# Fitting a helical minibinder to a Rap1a domain

How do you cover a patch of leucine, alanine and proline when it is mixed in with acids, bases and hydroxyl groups? Hydrocarbon benefits from being buried, but a polar group pays for losing its water unless it finds a partner. That is the problem posed by our target, a Rap1a immunity protein domain-containing protein from Massilia eurypsychrophila.

Here is the target: MTGQQLVDQFLGPPEEYGKMSGRTYTYHQLAQGYLDGINDATEGKLWCYTGRWKPHERDSALILELSKLPAATLKGNAAPLVLEFLIKKYPCHTSPNPNQ

And here is the starting minibinder, 83 residues long: PTYKEKVIAMSKKSKITDDEVEQLLLDGLKVLGPEHDTLREMLSSIIKMIKANKAGKLSEKEKRRLKQFQYMIIGELLYLVMQ

Predicted complex (target, then binder):
Amino acid sequence: MTGQQLVDQFLGPPEEYGKMSGRTYTYHQLAQGYLDGINDATEGKLWCYTGRWKPHERDSALILELSKLPAATLKGNAAPLVLEFLIKKYPCHTSPNPNQ
Amino acid sequence: PTYKEKVIAMSKKSKITDDEVEQLLLDGLKVLGPEHDTLREMLSSIIKMIKANKAGKLSEKEKRRLKQFQYMIIGELLYLVMQ
Repeated sequence: MTGQQLVDQFLGPPEEYGKMSGRTYTYHQLAQGYLDGINDATEGKLWCYTGRWKPHERDSALILELSKLPAATLKGNAAPLVLEFLIKKYPCHTSPNPNQ
Repeated sequence: PTYKEKVIAMSKKSKITDDEVEQLLLDGLKVLGPEHDTLREMLSSIIKMIKANKAGKLSEKEKRRLKQFQYMIIGELLYLVMQ
């Protein structure tokens, strides 16, 4: 699945949020399942839950940030993009240096 | 009205404007504490996109995407306030 496909399936067609057809709902559930699979396989190993957010907030924030990436980047595999976001945003160890 | 009442009212609208959403998100930043850092960052990011739209900096595709994010964030806020 490409990064662009993941974003598009999660949000649905740009012209009609909130009026999901059965097909649009099915694509949203596929995108959610894709994210759940990556999250379940990698949480605690590559990134960590800190208790400062809810899982659906994480997924929404992830899609928002992925949508900002260049179109060329979004043509690539979504899984590395998802992991890069999770590792950067939710590290398992907080740096002891607060200047970051 | 309380922030919860404002969010519920917004969630019931069939159409939303940039100004209405911007104000709801700014109000959210006033009431949400630092324990909601991911949600607060999303609010800030969407406010920036709204301001860019008002400055004429968004393409038509980006404007449609912004509307989707406005509905998404209203849904996130609704989930929060209904707990």

The binder meets the target mainly through its third and fourth helices. Each variant is made from the current lead, the best design so far, and compared with it. The structures are computed, so every effect on binding is a prediction rather than a measurement.

## 1. Y79→K

We begin in helix 4 with Y79→K, which makes the design more likely to bind, by the model. Tyrosine and lysine both rest against the target's H56, so the contacts don't explain the gain. This variant becomes the current lead.

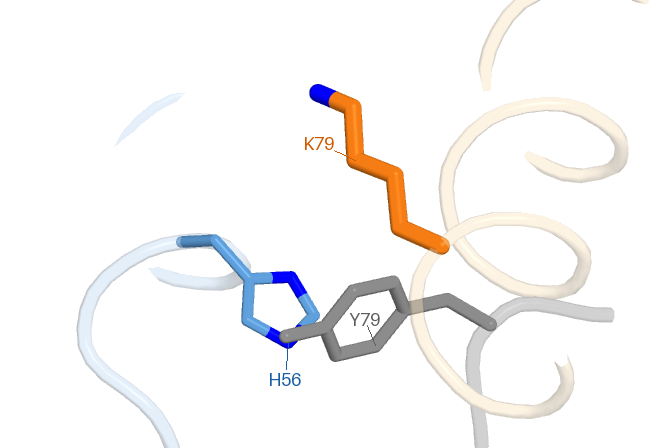
Y79→K beside target H56, with the old side chain gray, the new one orange and the target's residues blue. Only one of the repeated predictions is pictured each time, with dashes for its possible hydrogen bonds; the description keeps to bonds found in a majority of the models.

## 2. T38→L

T38→L, in helix 3, leaves the predicted chance of binding about the same. Threonine touches target W53 and E57 and hydrogen-bonds to Y90. Leucine has no hydroxyl, and lies against E57 and A61 instead. New nonpolar contact may offset what is lost. We keep threonine.

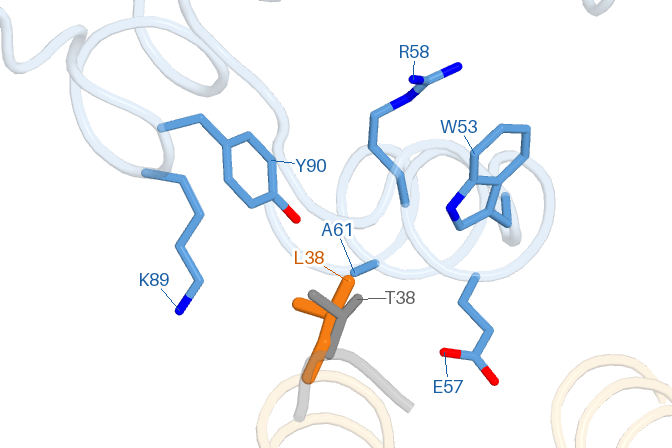
T38→L among target W53, E57, A61 and Y90.

## 3. R64→Y + G75→D

With R64→Y + G75→D, both in helix 4, the model finds binding more likely. Arginine only grazes the target's P14, whereas tyrosine settles against it, a familiar pairing of aromatic ring and proline. Aspartate reaches target Y17, where glycine has no lasting contact. This comparison alone can't divide the credit, and both replacements go forward.

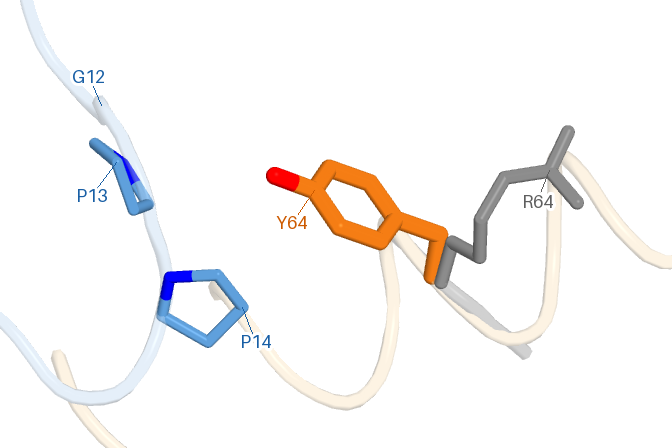
R64→Y beside target G12, P13 and P14.

## 4. M72→F

M72→F is far less likely to bind, by the model. From the middle of helix 4, methionine touches target Y17 and S60. Phenylalanine adds F10 and L11, but elsewhere the binder loses polar links to target R52 and Y90. Perhaps the rigid ring shifts how the binder sits. Methionine stays.

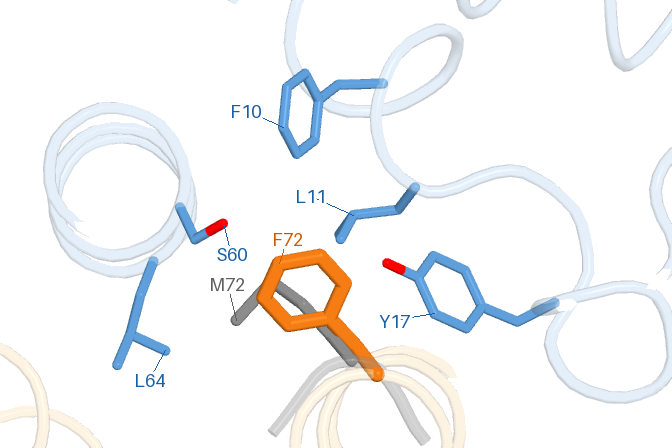
M72→F among target F10, L11, Y17 and S60.

## 5. D75→G

Now D75→G restores the original glycine, and predicted binding becomes less likely. The contact with target Y17 disappears with the side chain. Since binder Y64 is untouched, we learn that aspartate contributes in its own right, possibly through that contact, possibly because glycine tends to loosen a helix. We retain D75.

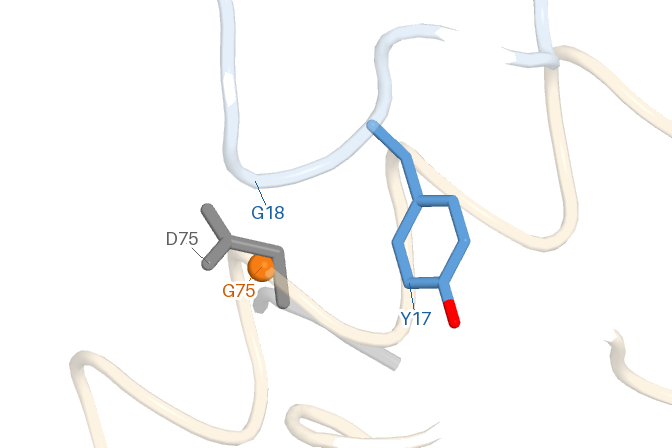
D75→G near target Y17 and G18.

## 6. D37→W + K67→V

The model judges D37→W + K67→V less likely to bind. In helix 3, aspartate's salt bridge to target R52 gives way to tryptophan lying against W53, K89 and Y90. In helix 4, valine touches target P14, as lysine does. The lost charge pair is a plausible cause, though neither replacement is tested alone, and neither is kept.

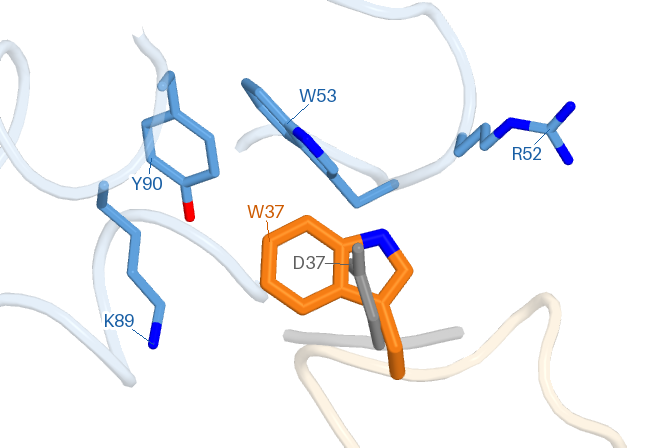
D37→W among target R52, W53, K89 and Y90.

## 7. F69→L

F69→L, in helix 4, comes out more likely to bind in the model. Phenylalanine spans target L11, I63, L64 and S67, while leucine keeps just L11 and L64, and the binder's R65 now reaches S67. Notice that touching more of the target need not help. A smaller aliphatic group may simply sit more comfortably against those leucines. L69 joins the current lead.

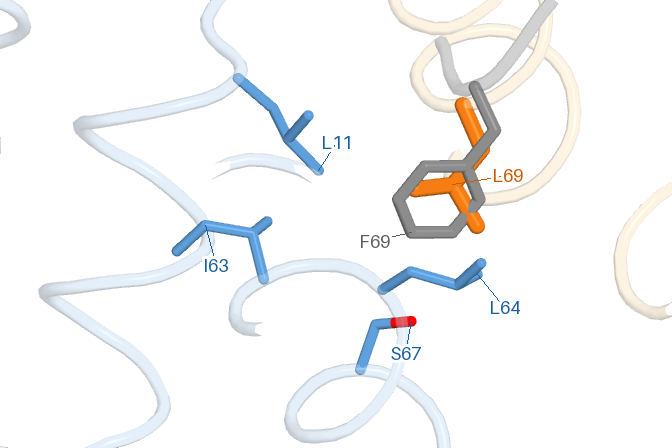
F69→L facing target L11, I63, L64 and S67.

## 8. Q68→Y + Q83→I

After Q68→Y + Q83→I, modeled binding is far less likely. In helix 4, Q68 touches target L11 and P14 and hydrogen-bonds to the backbone of G12. Tyrosine lies along L11, G12 and P13 without that bond. At the binder's tail, isoleucine gives up only a glancing contact with target K54. That makes position 68 the likelier culprit, without proving it. Both glutamines stay.

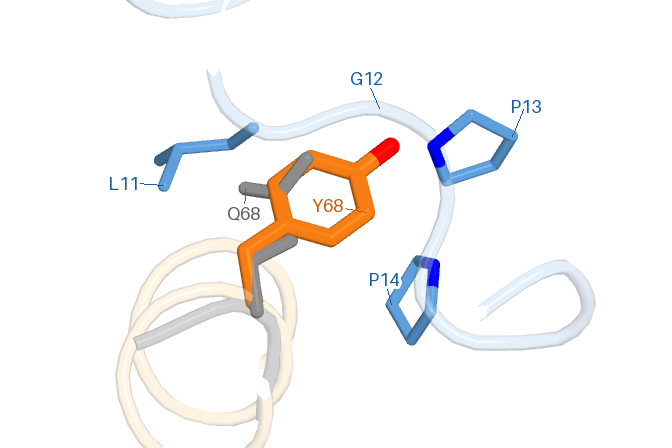
Q68→Y along target L11, G12, P13 and P14.

## 9. Y64→D + Q83→D

Y64→D + Q83→D gives a variant predicted to be less likely to bind. The tail gains a salt bridge from D83 to target K54. But D64 lets go of target P14, and the binder's Y71 loses P14 and E15. A charge pair at the chain's end seems not to repay the lost cover around that proline, so the current lead stands.

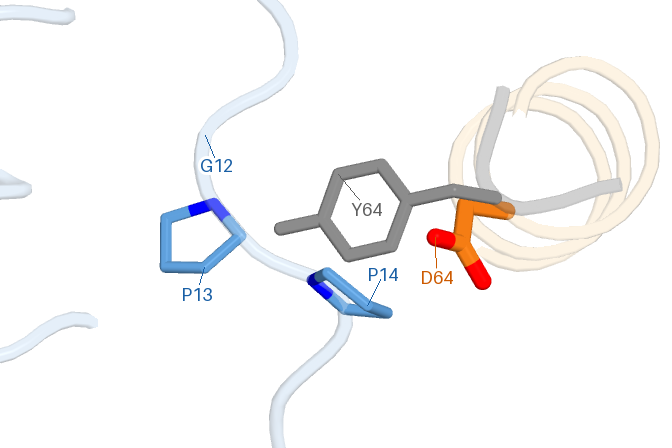
Y64→D near target G12, P13 and P14.

## 10. H36→Y + R65→I

By the model, H36→Y + R65→I is far less likely to bind. The variant can't be placed reliably on the target, so we can read only the old contacts. Binder H36, in a loop, has no consistent partner. R65, in helix 4, lies across target V7, L11 and S67 and forms a salt bridge with D8. Losing arginine is the natural suspect, though the pairing leaves that open. We discard both replacements.

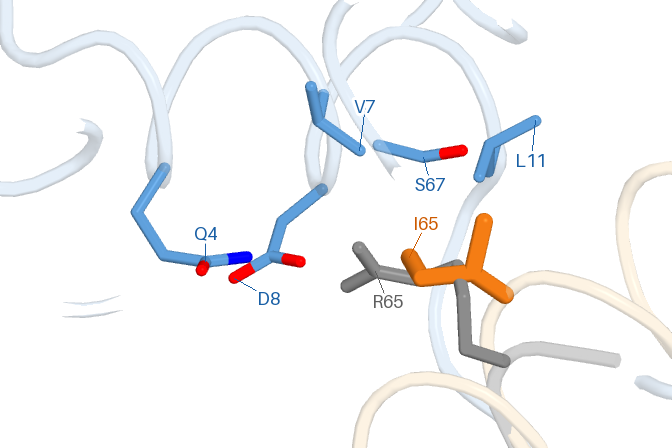
R65→I among target V7, D8, L11 and S67.

## 11. E76→D + K79→E

E76→D + K79→E is about as likely to bind as the current lead, the model says. The shorter acid at 76 keeps its hydrogen bond to target S60 but loses the one to H56. Glutamate at 79 touches H56 as lysine does, and binder D75 gains a hydrogen bond to target Y17. These changes along helix 4 may balance out. We keep E76 and K79.

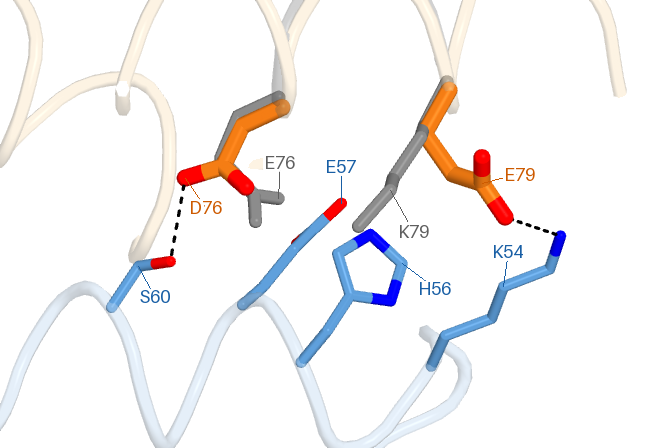
E76→D + K79→E beside target K54, H56, E57 and S60.

## 12. M72→D + D75→L

M72→D + D75→L makes binding far less likely in the model, which finds no dependable arrangement for the complex. In the current lead, M72 touches target L11, Y17 and S60, and D75 also meets Y17. Putting a charge where methionine nestles is probably costly, but the replacement at 75 may share the blame. Neither goes forward.

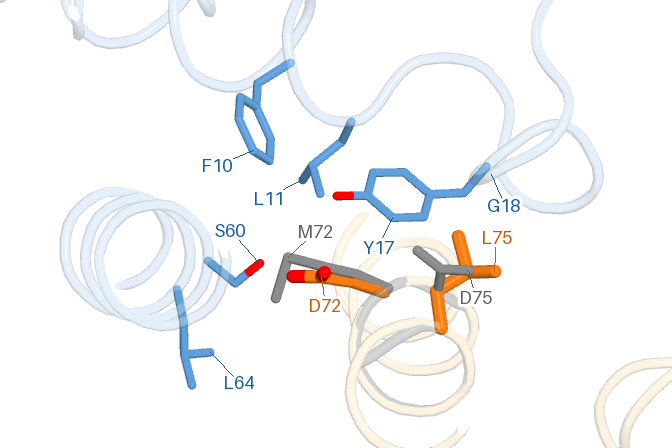
M72→D + D75→L laid onto the current lead's pose, near target L11, Y17, G18 and S60.

## 13. M72→H

What about M72→H on its own? It is predicted to be far less likely to bind. Histidine keeps target L11 and S60, adds F10 and even hydrogen-bonds to S60, but it loses Y17. Taken with phenylalanine and aspartate, this suggests a site that wants a side chain both flexible and nonpolar. We stay with methionine.

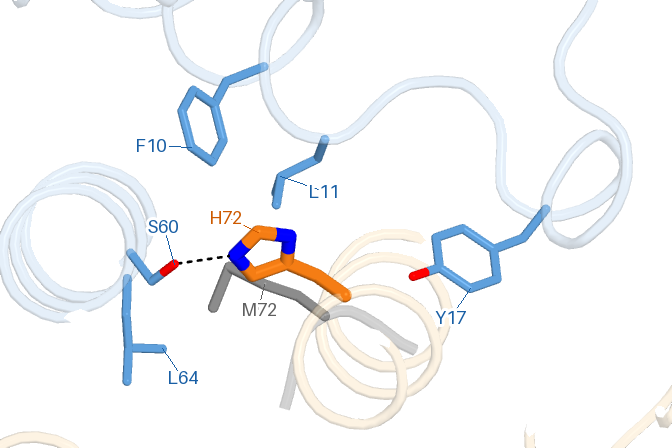
M72→H among target F10, L11, Y17 and S60.

## 14. M49→F

With M49→F, in helix 3, the modeled likelihood of binding hardly moves. Methionine just brushes the target's L64, and phenylalanine finds no lasting partner. The position appears peripheral, and the current lead is unchanged.

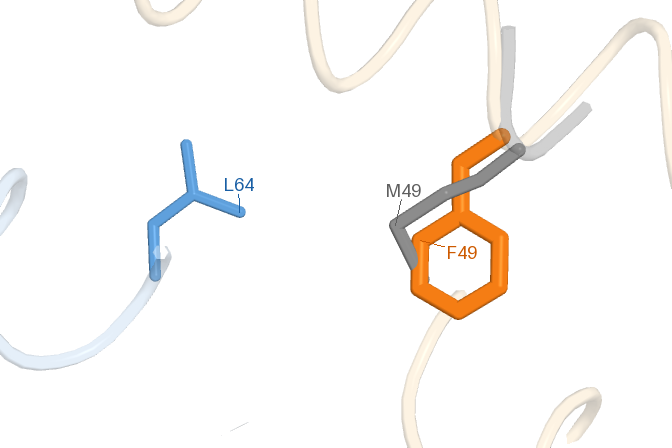
M49→F near target L64.

## 15. M42→V

M42→V, also in helix 3, leaves the design less likely to bind, by the model. Methionine stretches across target S60, A61 and L64. Valine no longer reaches S60, and the binder's I46 loses its contact with L64. A short, branched side chain probably fills this space less well, so M42 remains.

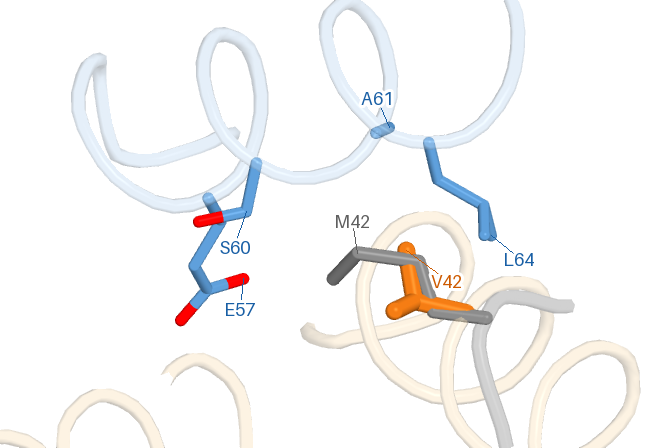
M42→V facing target E57, S60, A61 and L64.

## 16. L69→V

For L69→V, the model sees binding as about equally likely. Valine keeps target L64 and gives up L11, which binder R65, Q68 and M72 still touch. That shared cover may be why a smaller group suffices. Leucine is retained.

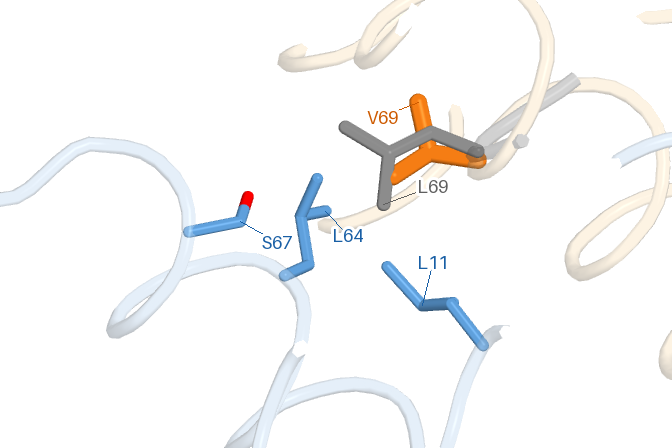
L69→V beside target L11, L64 and S67.

## What this target wants

The best design overall is variant 7, carrying R64→Y + F69→L + G75→D + Y79→K. By the model, it is far more likely to bind than the starting design, and its interface is predicted with confidence.

Here is its sequence: PTYKEKVIAMSKKSKITDDEVEQLLLDGLKVLGPEHDTLREMLSSIIKMIKANKAGKLSEKEKYRLKQLQYMIIDELLKLVMQ

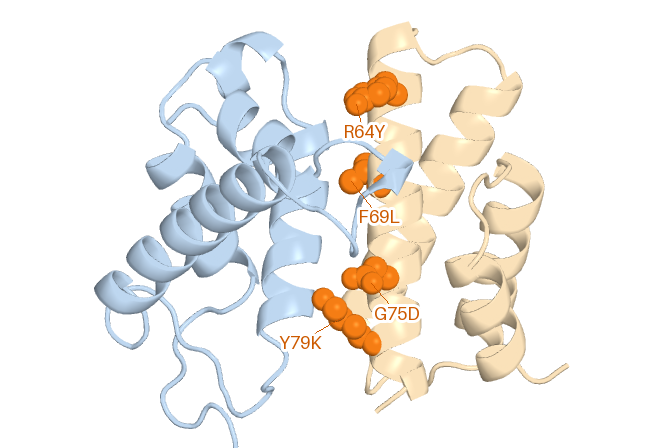
The whole final complex, with the target pale blue, the binder pale orange and the side chains that differ from the start as orange spheres.

The predictions favor a flexible, nonpolar center: binder M42 against target S60, A61 and L64, binder M72 against target L11, Y17 and S60, and leucine or valine at binder position 69. They argue against rings at 69 or 72, against shortening 42 to valine, and probably against charge at 72.

Around that center, they favor aspartate over glycine at 75, beside target Y17, and lysine over tyrosine at 79, beside target H56, though a positive charge there is not shown to be essential. An acid at 76 hydrogen-bonds to target S60, while the larger nonpolar groups tried at 38 and 49 bring no predicted gain.

Paired replacements give more tentative advice: keep binder Y64 against target P14, and avoid trading well-placed polar groups for hydrophobic ones. The predictions favor leaving binder D37 near target R52, binder R65 paired with target D8, and binder Q68 bonded to the backbone of target G12.